Mutations in a minibinder against a Desulfofustis outer membrane lipoprotein-sorting protein

The target was an outer membrane lipoprotein-sorting protein from an unclassified Desulfofustis, and the sequence used may represent one domain of it. The site was made up of strands and neighbouring loops, with hydrophobic side chains lying among polar and charged ones.

Target sequence: MRIHHLAILVLLTTLLPISAGWAEDLEDGFMGYQWGSDISKYPGLKQLYSKGGLTFYASPGESYALEDMTIGDVIYGFYRGKFYAVYINLDTLEKYDAVERIMKVKYGLPDHKSSAKENLFTYKWKYRDVTIKLKRDQLQGSMKVAFYHEPTSNGLDQERRLIEIETSDQFFPLEKKENIDMVPFLDFWDMR

The starting design was a minibinder of 63 residues: MTFREKLKEFLRNSSPEFREEMARLVLGNEDADELFEKIESMSDKDVEILYYFAYYYYRFYFR

Predicted structure:
């Protein structure tokens, strides 16, 4: 029942002059969050993880409508304090199919890539400065969609490459305590 | 309920595999008992962060 209070907060946020509405253009942001805006504009976000210039947040209790379905598993990515990415877990095939259909209607035919080694299938759209990736793990069945604003994350690929060199994320054998701060969201983020 | 109590309850109700993964991420080992000990010594702020991390990590990778 308290979900109504969180929905009211989301609605009030969308009424602010900057927070965008239902028909927002993806070029400007995502669902009331503006690309490149400072984390300080969103005091309700809860920190999940921080490493280097990357910090990831969630908004517990916030959800979005996807047709007659509800999307509640959303992570917001900030690079050097600026909003650059959204990561969404799609927990049913129906949600995956709906996202695929909606993205194809709105943004046209995607590029696609299949990795037999990683058992991943990826659709990719580019809409102005935003990259959209829809992924499906063909063995474990996980399905995710991400939105990535390239100008706000300028230099992120270089910084990430340096971090990987310094901290080594080799699966075996790693025993560094620093790996405690590594969030698997980097694997999701790496879906570029 | 405190975030420390929420986190411990979440982990106790999770699978052994998830607890071992959390120990791997937090401690660099697979020792769930040591993970619970670590949680008792963490600051309240760090416990809140770990709670939300564990919750969303579970939903993205273990659910």

Nothing here rests on binding measurements, as every structure and outcome was predicted. In the starting model, the binder met the target mainly through helix 4. Binder I49 lay against target Q47, Y52 against target K46 and P60, and Y56 against target L48 and A58, while F53 and Y61 both touched target F185. Binder F60 sat among target D73, I75, Y87, I88, N89 and K144, and binder R59 and R63 formed salt bridges with target D73. Each mutant was made from, and compared with, the best design up to that point, called the working design.

With I49S, predicted binding stayed about the same as for the working design. The isoleucine in helix 4 had rested against target Q47, whereas the smaller, polar serine made no lasting contact, and the binder shifted. This suggested that the isoleucine's contact contributed little in the starting design, or that the shift made up for its loss. The mutation was not kept.

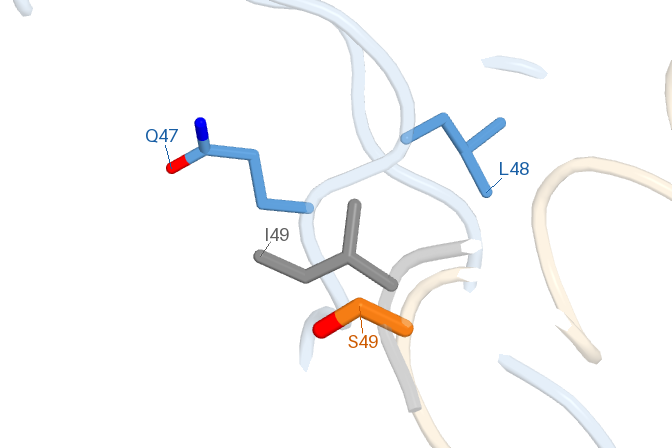
Binder mutation I49S, with the old side chain in gray, the new one in orange, and target Q47 and L48 in blue. Here and below, any dashes link polar atoms that lie close in one sampled model; some don't hold up in repeat predictions, and the text doesn't count them.

With R59H in place, the binder was predicted to bind the target far worse. R59, in helix 4, had lain against target D73, formed a salt bridge with it and made a backbone hydrogen bond to target N89. The histidine mutant could not be placed reliably on the target. Histidine is shorter than arginine and mostly uncharged at neutral pH, so loss of the salt bridge was a likely cause. R59 was retained.

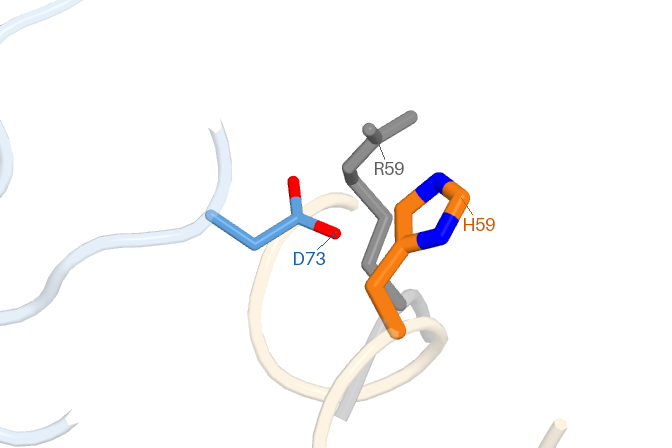
Binder mutation R59H beside target D73.

The predicted outcome of R24Y was a loss of binding strength. R24, in helix 2, had only grazed target I180, and the tyrosine mutant had no dependable pose. The mutation exchanged a flexible, positively charged side chain for a neutral aromatic one, but so faint an original contact did not explain the result. The working design kept R24.

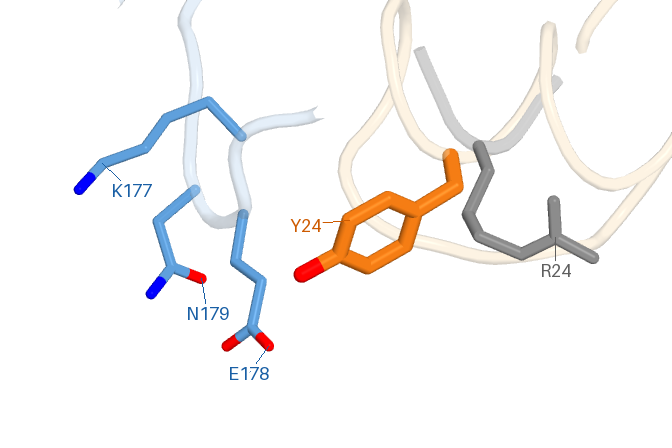
Binder mutation R24Y with target K177, E178 and N179.

In the prediction, the R59D mutant seemed to bind far less strongly than the working design. Aspartate put a short, negatively charged side chain where arginine had paired with target D73, and no clear binding arrangement emerged. The mutation probably removed an attraction and may have added repulsion between the carboxylates. It was dropped.

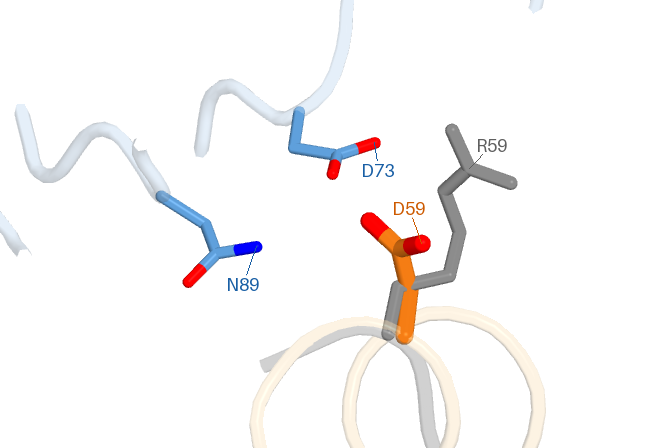
Binder mutation R59D, with the mutant laid onto the earlier design's pose, near target D73 and N89.

With Y56H in place, modelled binding was far weaker than for the working design. The tyrosine in helix 4 had covered target L48 and A58, both nonpolar, while the mutant's position on the target was uncertain. Histidine kept a ring at this position, but a smaller and more polar one that presumably suited this patch less well. Y56 stayed.

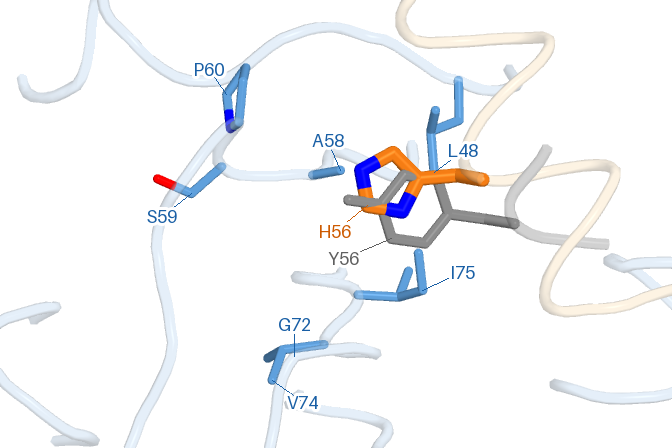
Binder mutation Y56H among target L48, A58, S59, P60, G72, V74 and I75.

For L25Y/Y56V, predicted binding deteriorated sharply relative to the working design. Binder L25, in helix 2, had made only glancing contact with target P184, and Y56 had rested on target L48 and A58. The mutant gave no reliable complex and was discarded. Valine is hydrophobic but lacks the reach and flat face of tyrosine, so the result agreed with a need for a large ring at position 56. The added bulk at position 25 could also have contributed.

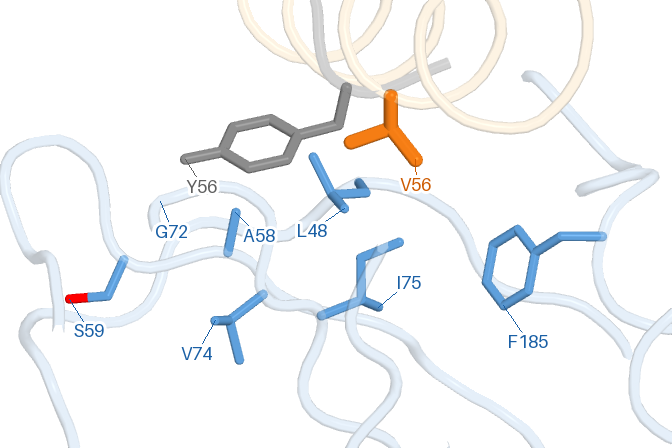
The Y56V mutation of the L25Y/Y56V mutant, with target L48, A58, S59, G72, V74, I75 and F185.

Carrying R59Y, the binder was expected to bind the target much worse. Its placement was too uncertain to assign contacts to the new residue. Tyrosine is large and can form hydrogen bonds, but it has no positive charge to offer target D73, so size alone appeared unable to stand in for arginine. The mutation was not adopted.

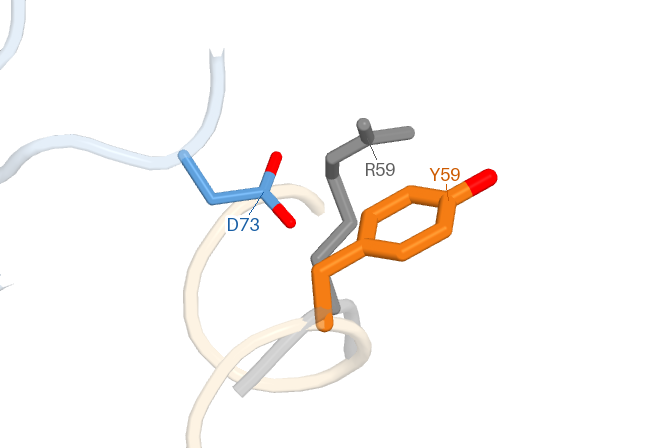
Binder mutation R59Y near target D73, with the mutant superimposed on the earlier design's pose.

The computed outcome of R59N was a large loss in binding. Again no trustworthy pose was found. Asparagine is polar, but short and neutral, and could not reproduce the salt bridge to target D73. Together with the histidine, aspartate and tyrosine mutants, it pointed to a need for positive charge, long reach or both at binder position 59. The starting sequence remained the working design.

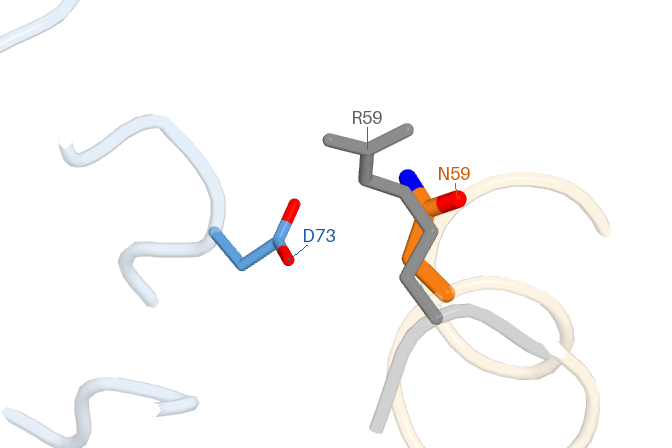
Binder mutation R59N next to target D73.

The Y52W mutant appeared in the prediction to bind more strongly than the working design. Tryptophan, in helix 4, lay against target K46 and P60 just as tyrosine had, and the neighbouring binder F53 gained contact with target L48. The broader indole ring plausibly covered the proline and the aliphatic part of the lysine more fully, and the new F53 contact may have helped too. This mutant became the working design.

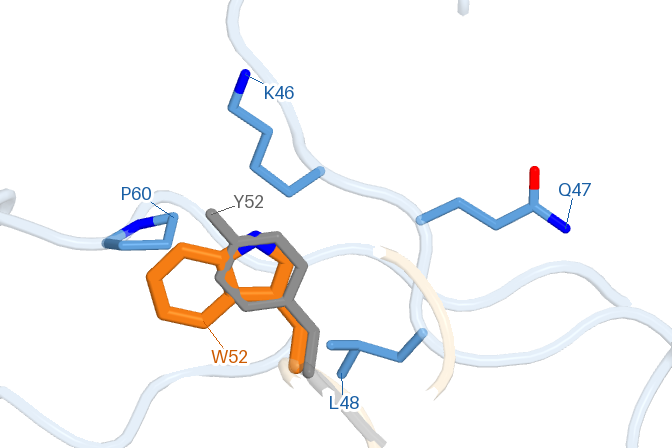
Binder mutation Y52W with target K46, Q47, L48 and P60.

With F60W added, predicted binding was stronger than for the working design. This helix 4 residue kept its contacts with target I75, Y87, I88, N89 and K144 and now reached target F185. It also exchanged packing against target D73 for a hydrogen bond to that residue's backbone, which an indole NH can donate and a phenyl ring cannot. The binder shifted, bringing its Y56 against target D73, while the backbone hydrogen bonds from binder position 60 to target K144 and from binder R59 to target N89 were lost. The larger ring and its new hydrogen bond apparently outweighed these losses, and the working design became Y52W/F60W.

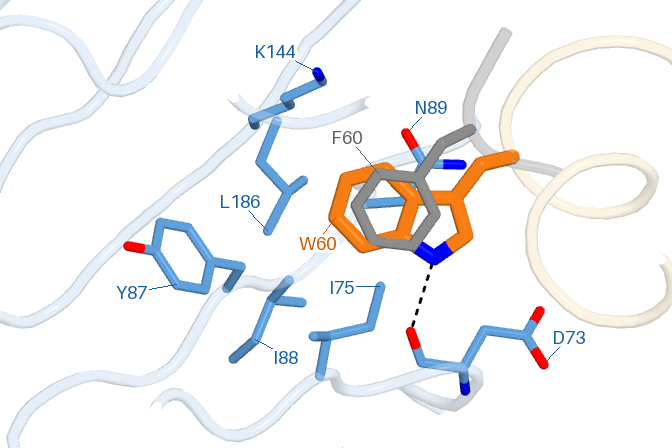
Binder mutation F60W among target D73, I75, Y87, I88, N89, K144 and L186.

For I49L/L50M, modelled binding fell far below that of the working design. In helix 4, I49 had by now been lying against target Q47 and L48, and L50 against target I180. In the mutant's altered pose, L49 touched target Q47 and F172, and M50 only brushed F172. Both mutations preserved hydrophobic character, so side-chain shape may have mattered, though their effects could not be separated. Neither was carried forward.

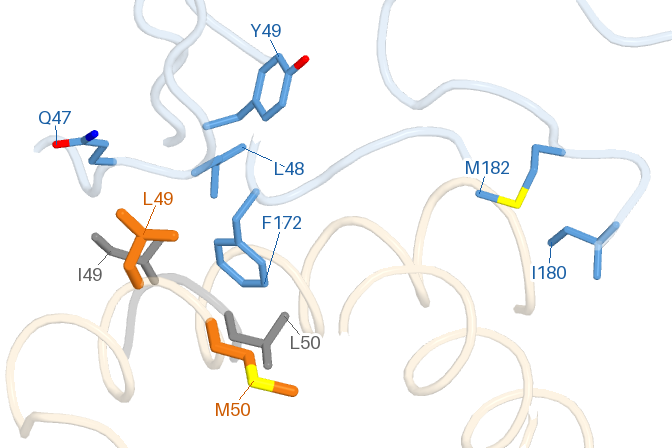
Binder mutations I49L/L50M with target Q47, L48, Y49, F172, I180 and M182.

The outcome of I49W was a predicted loss in binding. In place of the isoleucine's packing against target Q47 and L48, the tryptophan residue hydrogen-bonded to their backbone and touched target I180. As the binder moved, its E48 gained a salt bridge to target K46 and its R59 regained the backbone hydrogen bond to target N89. However, binder Y56 left target D73, and binder W60 traded its hydrogen bond to the D73 backbone for simple packing. The bulky ring may have displaced the helix from a better arrangement, despite the new polar contacts. I49 was kept.

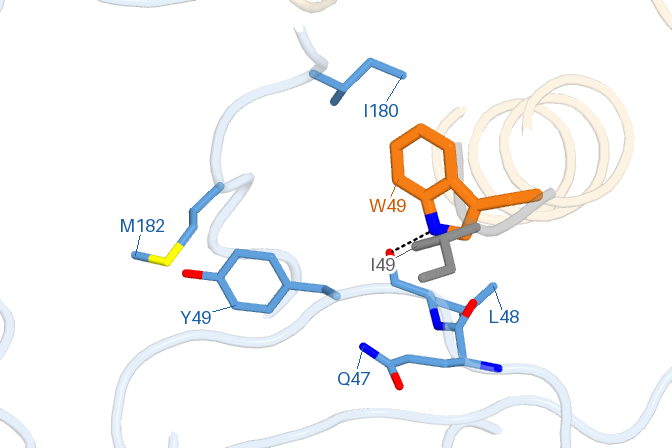
Binder mutation I49W with target Q47, L48, Y49, I180 and M182.

The E48R mutant seemed, by computation, to bind far less strongly than the working design. E48, in helix 4, had been only marginally in contact with target K46, and the mutant had no well-defined pose. Reversing the charge near a lysine could have introduced repulsion, although the slight contact did not by itself account for so large an effect. The mutation was set aside.

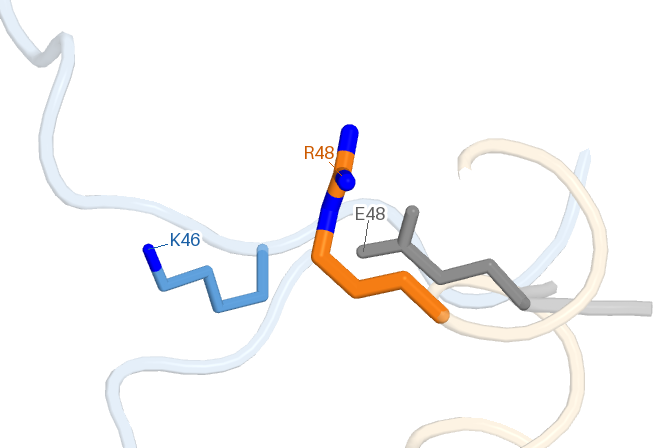
Binder mutation E48R beside target K46.

With Y61V in place, binding was predicted to be weaker than for the working design. Y61, late in helix 4, had hydrogen-bonded to target K144 and to the backbone of target F185, while also resting against F185. Valine touched target P184 and F185 but made neither bond. The pose changed as well, so that binder Y56 lost contact with target D73 and binder W60 packed against D73 instead of bonding to its backbone. Hydrophobic contact alone seemed insufficient at position 61, and the mutation was not kept.

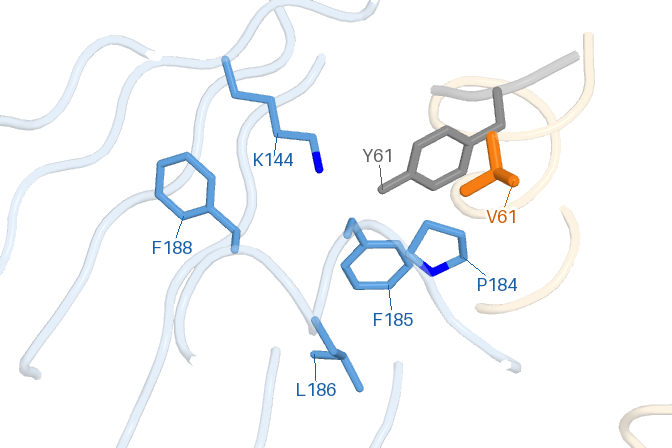
Binder mutation Y61V with target K144, P184, F185, L186 and F188.

For E48D/I49L, predicted binding deteriorated greatly. The shorter D48 kept the negative charge but made no persistent contact with the target, and L49 only skimmed target Q47 and L48, where isoleucine had packed. The binder shifted, losing both the Y56 contact with target D73 and the W60 hydrogen bond to its backbone. I49L had now appeared in two strongly unfavourable mutants, but never alone, so its share remained uncertain. The working design was unchanged.

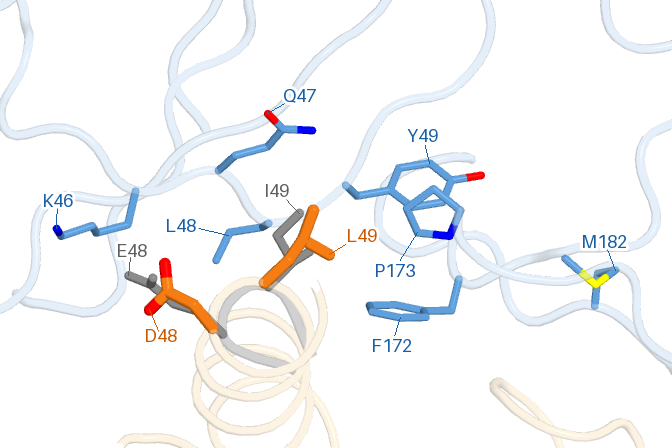
Binder mutations E48D/I49L with target K46, Q47, L48, Y49, F172, P173 and M182.

With F53Y/Y61N in place, the binder was predicted to bind the target better. In helix 4, F53 had touched target L48, M182 and F185, whereas Y53 kept L48 and met target Y49, L174 and L186. N61 gave up the tyrosine's contacts with target K144 and F185, hydrogen-bonding instead to the backbone of target L174 and K176 and lying against K176. In the shifted pose, binder W60 exchanged target F185 for F172 and L174, and binder F62 reached target K176. A short amide is well suited to bonding with exposed loop backbone, and closer engagement of this loop plausibly explained the gain, but neither mutation was tested alone. Both were carried forward.

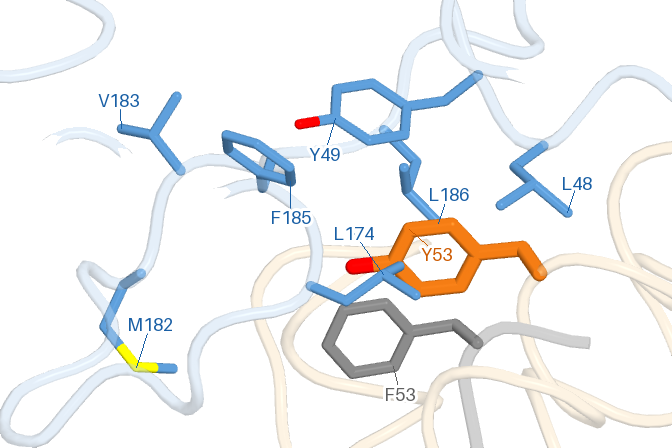
The F53Y mutation of the F53Y/Y61N mutant, with target L48, Y49, L174, M182, V183, F185 and L186.

The best design overall was Y52W/F53Y/F60W/Y61N. It was predicted to bind far better than the starting design, and its interface was modelled with confidence.

Final sequence: MTFREKLKEFLRNSSPEFREEMARLVLGNEDADELFEKIESMSDKDVEILYWYAYYYYRWNFR

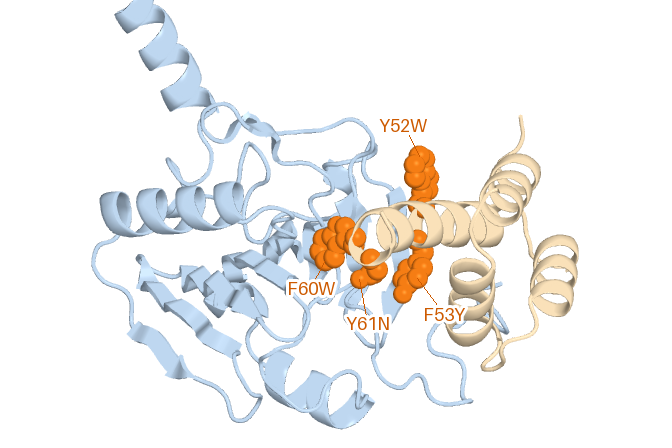
The whole final complex, with the target in pale blue, the binder in pale orange and the side chains that differ from the start as orange spheres.

Taken together, the predictions favoured a binder that presented large aromatic side chains along helix 4. They preferred tryptophan at position 52, against target K46 and P60, and tyrosine at position 56, over target L48, A58, D73 and I75. At position 60 they preferred a tryptophan that packed among target I75, Y87, N89, F172 and L174 while hydrogen-bonding to the D73 backbone. Binder Y53 and N61 were favoured as a pair, bringing aromatic packing and hydrogen bonds to the target loop around L174 and K176. In the final model, binder L25 also paired its backbone with target F185 and L186, and binder M42, D46 and L50 lay against target F188, though the value of these contacts was not tested separately.

The predictions also favoured matching the target's charges, with binder R59 paired to target D73, binder R63 bridging to target D73 and D91, and glutamate retained at binder position 48. They argued against neutral or acidic replacements for R59, smaller side chains at position 56, arginine at 48, valine at 61 and tyrosine at 24. Isoleucine remained the safest choice at position 49, where serine was tolerated in the starting design but tryptophan and both leucine-containing double mutants later lowered predicted binding.